# Reshaping a minibinder for a Sphingomonadaceae endonuclease domain

The surface this binder covers runs from a cluster of positive charges, across exposed strands with hydrophobic side chains, to a stretch near the end of the chain. It belongs to an endonuclease domain-containing protein from Sphingomonadaceae.

Target: MTLPEGLLWQALRQRPNGFKFRRQHPAGIYILDFYCAVVRLAIEVDGSSHDGPDALRHDAARTHWLTAQGVTVLRITAADILRDLPAVVDHIISHSQRLLPLHRSPCRGGMITSGTRQIAHVPPPAH

Starting binder, 86 residues: DKEMERKMLDFMDEALEDAEEGYLGDLIFADGSFIELTFENGIFTLTKSKVNKDGSVTREIFEASSIDEMRVIIKRVMFAIYRANQ

Backbone model:
Amino acid sequence: MTLPEGLLWQALRQRPNGFKFRRQHPAGIYILDFYCAVVRLAIEVDGSSHDGPDALRHDAARTHWLTAQGVTVLRITAADILRDLPAVVDHIISHSQRLLPLHRSPCRGGMITSGTRQIAHVPPPAH
Amino acid sequence: DKEMERKMLDFMDEALEDAEEGYLGDLIFADGSFIELTFENGIFTLTKSKVNKDGSVTREIFEASSIDEMRVIIKRVMFAIYRANQ
Repeated sequence: MTLPEGLLWQALRQRPNGFKFRRQHPAGIYILDFYCAVVRLAIEVDGSSHDGPDALRHDAARTHWLTAQGVTVLRITAADILRDLPAVVDHIISHSQRLLPLHRSPCRGGMITSGTRQIAHVPPPAH
Repeated sequence: DKEMERKMLDFMDEALEDAEEGYLGDLIFADGSFIELTFENGIFTLTKSKVNKDGSVTREIFEASSIDEMRVIIKRVMFAIYRANQ
């Protein structure tokens, strides 16, 4: 983990404004730098280890795949983290707060007794 | 691969131990299927979702009232997902 990633993690692990972030979160074939599950937000630090001559094409494929899965990708530069970490954290939290109403429904209990159960087909979501 | 599977299992263990009211977390698999874990009113719920070719979603719902029971369910569901992708 790079110095900018480490600095950002120290702030995010404190659950700012109640948002819980995971570090090095697996998704598909990718490992996300940081992930907030409740709003499906991936934080990617630019300037972290993207190796090889195909980095730009790999980054586009990664973002495309994540977006297709309903994950929002927010890219933060290492320079911005080093320049103004509090502003970066504020930006991340503001983004998370804007996403929150889209991803949480407080009263969706599929009331099922203990054990395993299979559920019916659900129609495609509208966007 | 084995390293990705281990990371996903480690994440689910961490989410279970955090047992906060509400949405605990999710995992998205390479085939686009995903699982979501919630904890509400003392009940853990694992929802497995698969997006079909026509855009519809097939869901399976599993419930447990203990961390240990849900851990077994999660491992079983993840194993089935990985086996289906072989």

Every structure and outcome here comes from a model's prediction of the interface, with nothing measured in a lab.

The binder's first helix lies across target Pro26 and Ile31 and forms salt bridges with target Arg15, Lys20 and Arg22. Its first strand hydrogen-bonds to target His25 and Gly28, while its fourth meets the target's tail. Each mutant carries swaps in the binder and is compared with the incumbent, the best design so far.

## The first helix and the strands

What happens when D10N removes a charge from the first helix? The swap is predicted to be neutral. Neither Asp10 nor Asn10 keeps a lasting contact with the target, and a new salt bridge from binder Glu20 to target Lys20 brings no evident benefit.

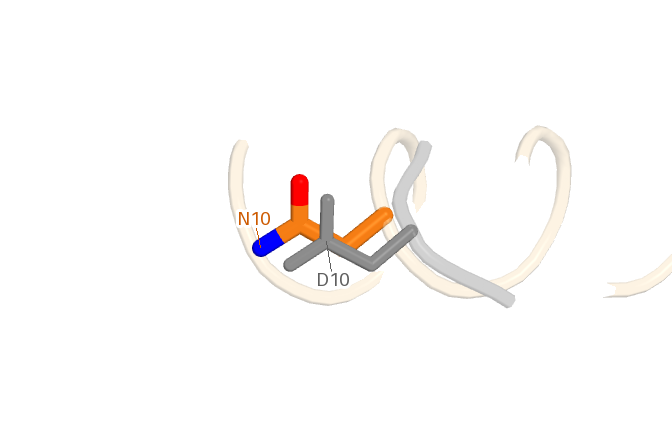
D10N, with the old side chain gray and the new one orange; target residues, blue in close-ups, are too distant to appear. The close-ups each come from a single predicted structure, whose polar contacts are dashed; some don't hold up in repeat predictions, and the text doesn't count them.

Does E60N, in the fourth strand, make a difference? Computed binding holds steady. Binder Glu60 only grazes target Arg117, Gln118 and Ile119, and Asn60 lets go as the pose shifts, suggesting that these contacts are dispensable.

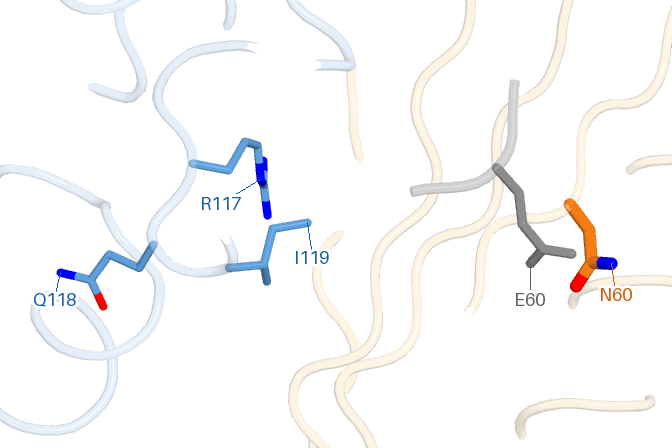
E60N beside target Arg117, Gln118 and Ile119.

How does D26Y in the first strand fare with G55K in the fourth? This mutant ranks far worse. Binder Asp26 hydrogen-bonds to target Tyr35 and forms a salt bridge with target Arg40. Tyr26 rests against both and hydrogen-bonds to the arginine, but loses the charge pairing and the bond to Tyr35. Lys55 gives up glycine's faint contact with target Pro124. The missing acid is a plausible cause, though either swap could contribute.

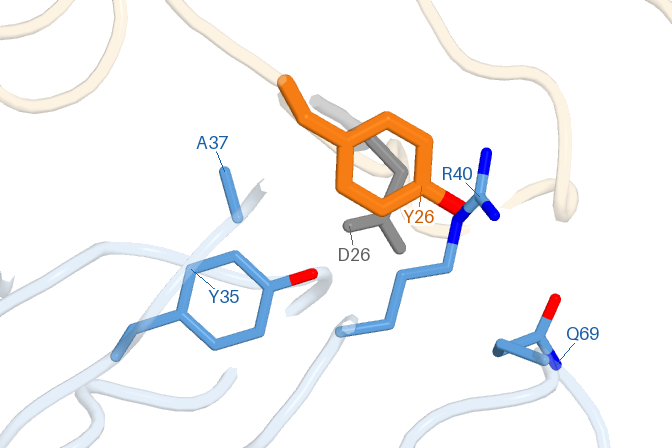
D26Y among target Tyr35, Ala37, Arg40 and Gln69.

What if D26Y comes with the helix swap D18E instead? Predicted affinity is lower. Binder Asp18 pairs with target Arg15 and Lys20, whereas the longer Glu18 pairs with Lys20 and Arg22. Binder Tyr26 again lacks the salt bridge to target Arg40, adding to the suspicion that this site prefers an acid.

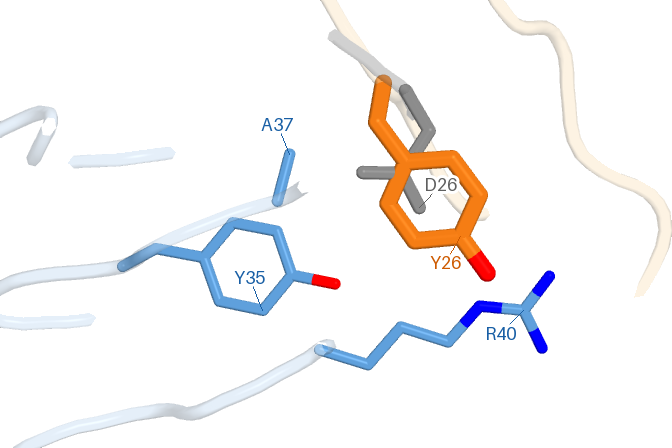
D26Y with target Tyr35, Ala37 and Arg40.

What do two conservative strand swaps, I28L and S56T, do together? Computed binding goes down. Binder Leu28 keeps isoleucine's backbone bond with target Gly28 and its contact with Gln69, but no longer meets Trp65. Binder Thr56 loses serine's hydrogen bond and packing with target His121, and the pose moves. Either loss might matter.

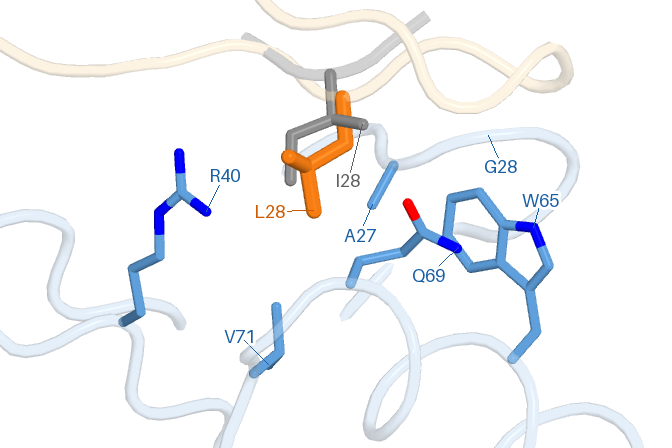
I28L near target Gly28, Trp65 and Gln69.

How about R59N, in the fourth strand? The mutant is less likely to bind, by the model. Binder Arg59 merely brushes target Ile119, Ala120 and Val122, and Asn59 holds none of them. The binder also settles differently, but such faint contacts hardly explain the result.

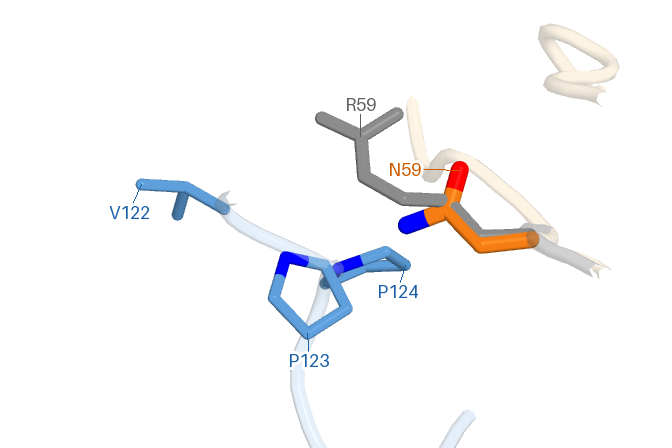
R59N, with the old binder laid onto the new pose, near target Val122, Pro123 and Pro124.

Does adding an acid to the third strand with N52D matter? Predicted affinity is about the same. Binder Asn52 only skims target His121 and Asp52 finds no stable partner, so little seems at stake. The starting design remains the incumbent.

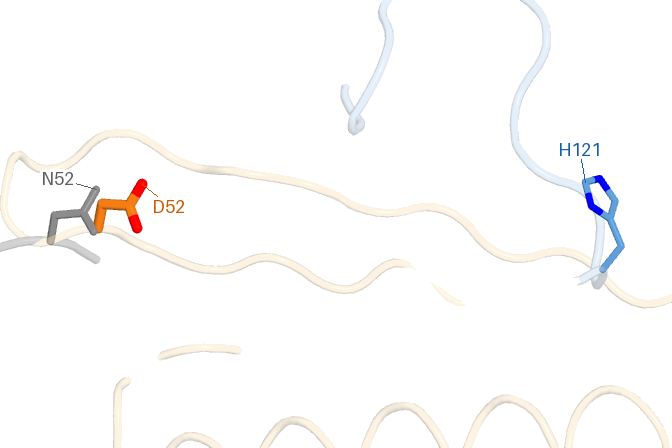
N52D beside target His121.

## In and around the binder's sheet

What does I74F do in the second helix? It ranks better, and this mutant becomes the incumbent. Neither Ile74 nor Phe74 holds a contact with the target, but binder Leu27 now rests against target Pro26. The larger ring may adjust the binder's internal packing and so present the first strand more favorably.

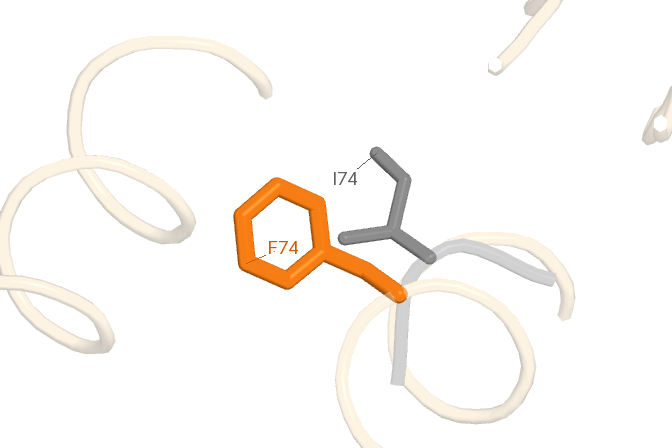
I74F, with no target residue near enough to draw.

With Phe74 carried forward, what comes of F39R in the second strand? Computed binding is essentially unchanged, and the swap is left behind. Trading a ring for a charge is chemically drastic, but neither side chain engages the target.

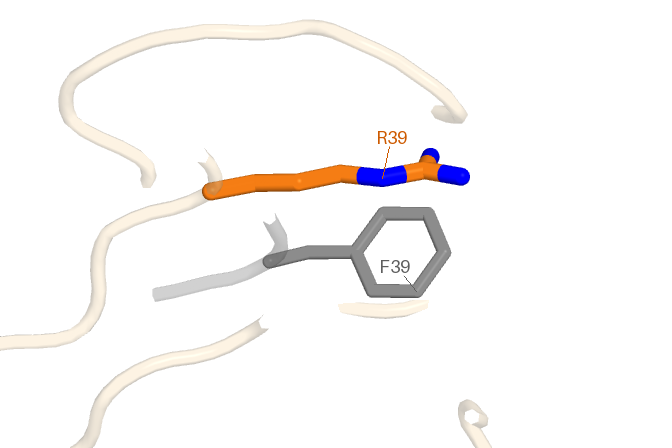
F39R, with no target residue in drawing range.

How does the binder respond to F29D in the first strand and G55T in the fourth? The pair is predicted to be strongly deleterious. The model cannot place this mutant reliably, so there are no new contacts to read. In the incumbent, Phe29 lightly touches target Gly28 and Trp65, as Gly55 does target Pro124. A charge replacing the ring might unsettle the binder's fold, or position 55 might need glycine's flexibility.

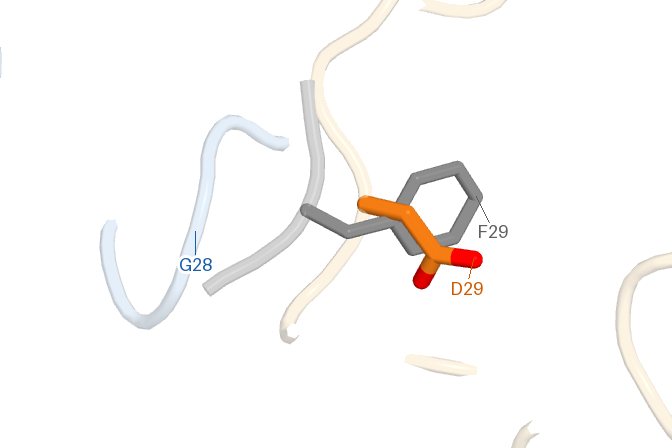
F29D, laid onto the earlier design's pose, beside target Gly28.

What follows from K7R in the first helix plus T38V in the second strand? The mutant ranks level with the incumbent. Binder Arg7 lies on target Pro26 and Ile31 just as lysine does, probably through its similar hydrocarbon stem. Binder Val38 gains a contact with target Cys107 that threonine lacks, without a net advantage.

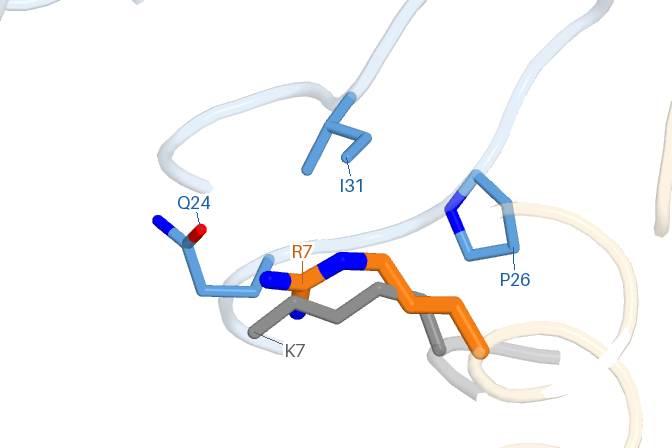
K7R against target Gln24, Pro26 and Ile31.

And if the first strand takes both D26E and I28L? Predicted affinity hardly moves, so neither is kept. Binder Glu26 preserves the hydrogen bond to target Tyr35 and the salt bridge to Arg40, while adding packing against Ala37 and Arg40. Binder Leu28 loses the contacts that isoleucine makes here with target Arg40 and Trp65. Gains may offset losses, or leucine may simply cost little.

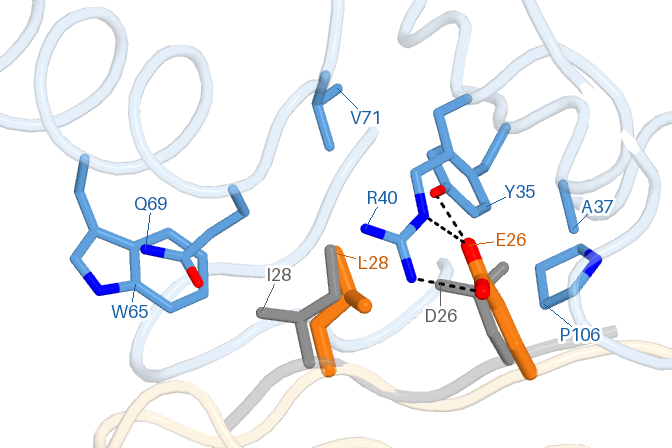
D26E and I28L among target Tyr35, Ala37, Arg40, Trp65 and Gln69.

## The helix face and the target's tail

Does A15G, which removes one methyl group from the first helix, register? It is predicted to be deleterious. Ala15 and Gly15 both make only glancing contact with target Arg22, so the contacts offer no explanation. Glycine's tendency to destabilize helices is a possible one.

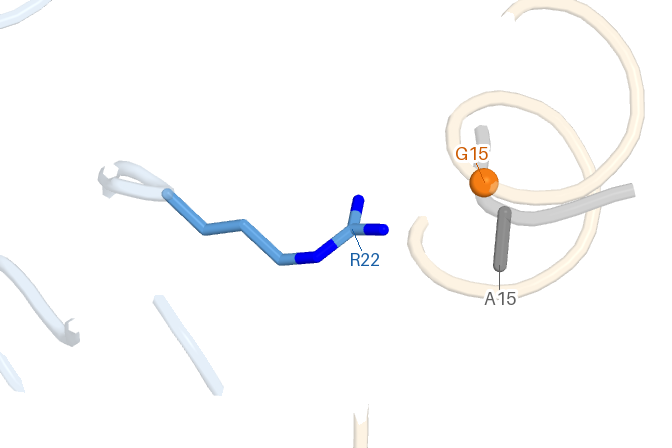
A15G beside target Arg22.

What does an aromatic ring do on this helix, in K7Y? The mutant is about as likely to bind as the incumbent, by the model. Binder Tyr7 keeps lysine's contacts with target Pro26 and Ile31 and adds Gln24. As the pose shifts, binder Phe62 meets target Val122, while binder Leu24 loses its backbone hydrogen bond to target Arg22. Lys7 stays.

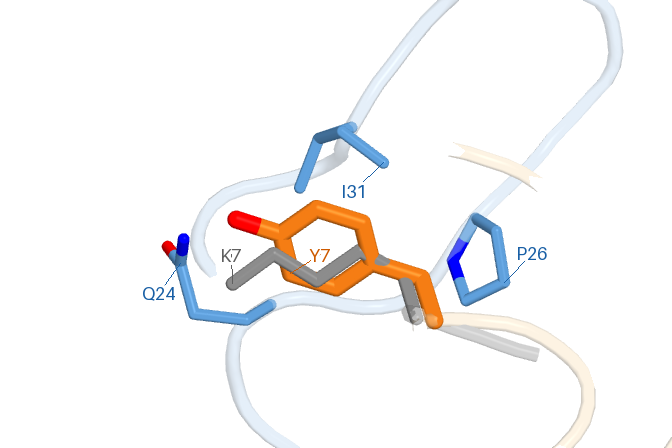
K7Y with target Gln24, Pro26 and Ile31.

How does K7I perform alongside V57L in the fourth strand? Computed binding goes down. Binder Ile7 still covers target Pro26 and Ile31, while binder Leu57 loses valine's backbone hydrogen bond with target Val122. That is the visible change, but it need not be the cause, since branched isoleucine may also suit a helix less well than lysine.

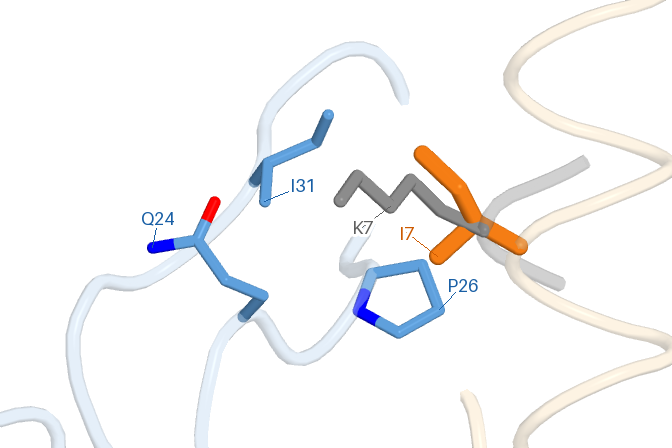
K7I next to target Gln24, Pro26 and Ile31.

What about V57F together with the loop swap L24N? Predicted affinity is higher, and both swaps join Phe74 in the new incumbent. Binder Asn24 retains leucine's backbone bond to target Arg22. Binder Phe57 loses the bond with target Val122, as Leu57 does, so that bond appears dispensable.

In the shifted pose, binder Phe11 reaches target Pro26, and binder Glu14 gains packing and a salt bridge with target Lys20. Meanwhile binder Glu20 releases target Arg15, and binder Tyr23 leaves target Ala37. A better seated helix may explain the gain, though neither swap can be credited alone.

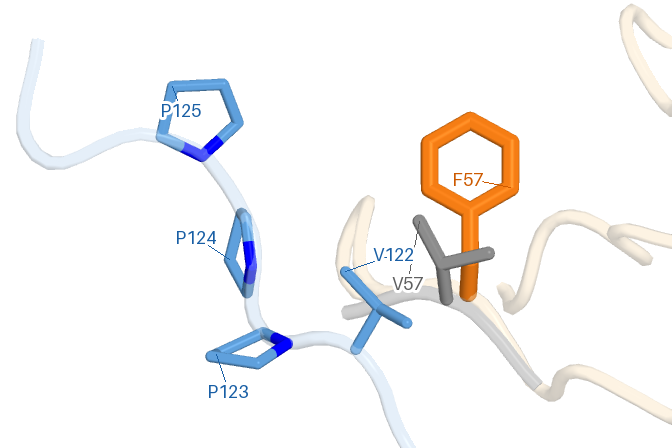
V57F near target Val122, Pro123, Pro124 and Pro125.

What happens when F11V in the first helix and F34V in the second strand replace two rings? The mutant ranks far worse. Binder Phe11 spans target Arg22, His25 and Pro26, but Val11 misses Arg22. Binder Glu3, Met4 and Lys7 also lose their respective contacts with target Ile31, Pro26 and Gln24. Binder position 34 only grazes target Arg40 either way. Phe11 may anchor the helix, although losing Phe34 could also harm the fold.

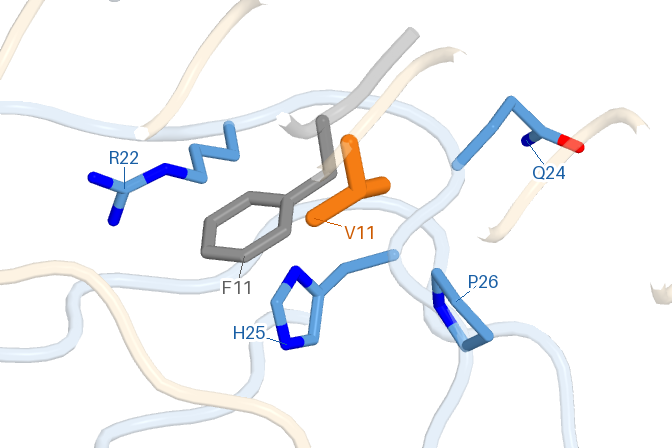
F11V among target Arg22, Gln24, His25 and Pro26.

## The whole interface

The best design carries L24N, V57F and I74F, and ranks far better than the start, with a confidently predicted interface.

Final binder: DKEMERKMLDFMDEALEDAEEGYNGDLIFADGSFIELTFENGIFTLTKSKVNKDGSFTREIFEASSIDEMRVIFKRVMFAIYRANQ

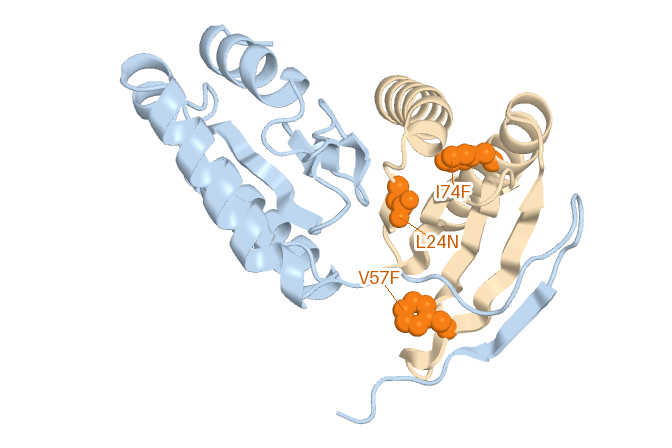
The final complex, with the target pale blue, the binder pale orange and the side chains changed by L24N, V57F and I74F as orange spheres.

The predictions favor a binder helix that lays hydrophobic Met4, Met8 and aromatic Phe11 around target Pro26, with acidic Glu14, Asp18 and Glu21 facing the target's Arg15, Lys20 and Arg22 cluster. Binder position 7 accepts lysine, arginine or tyrosine. In the first strand, they favor an acid at 26 for target Tyr35 and Arg40, and a hydrophobic residue at 28, where isoleucine reaches target Trp65 and Gln69 while its backbone pairs with Gly28.

None of the retained swaps adds a direct side-chain contact, so positions that influence how the binder sits deserve attention too. The predictions argue against glycine at binder position 15 and asparagine at 59. Less certainly, because those swaps come in pairs, they also discourage removing the acid at 26, replacing Gly55, or giving up the rings at 11, 29 and 34.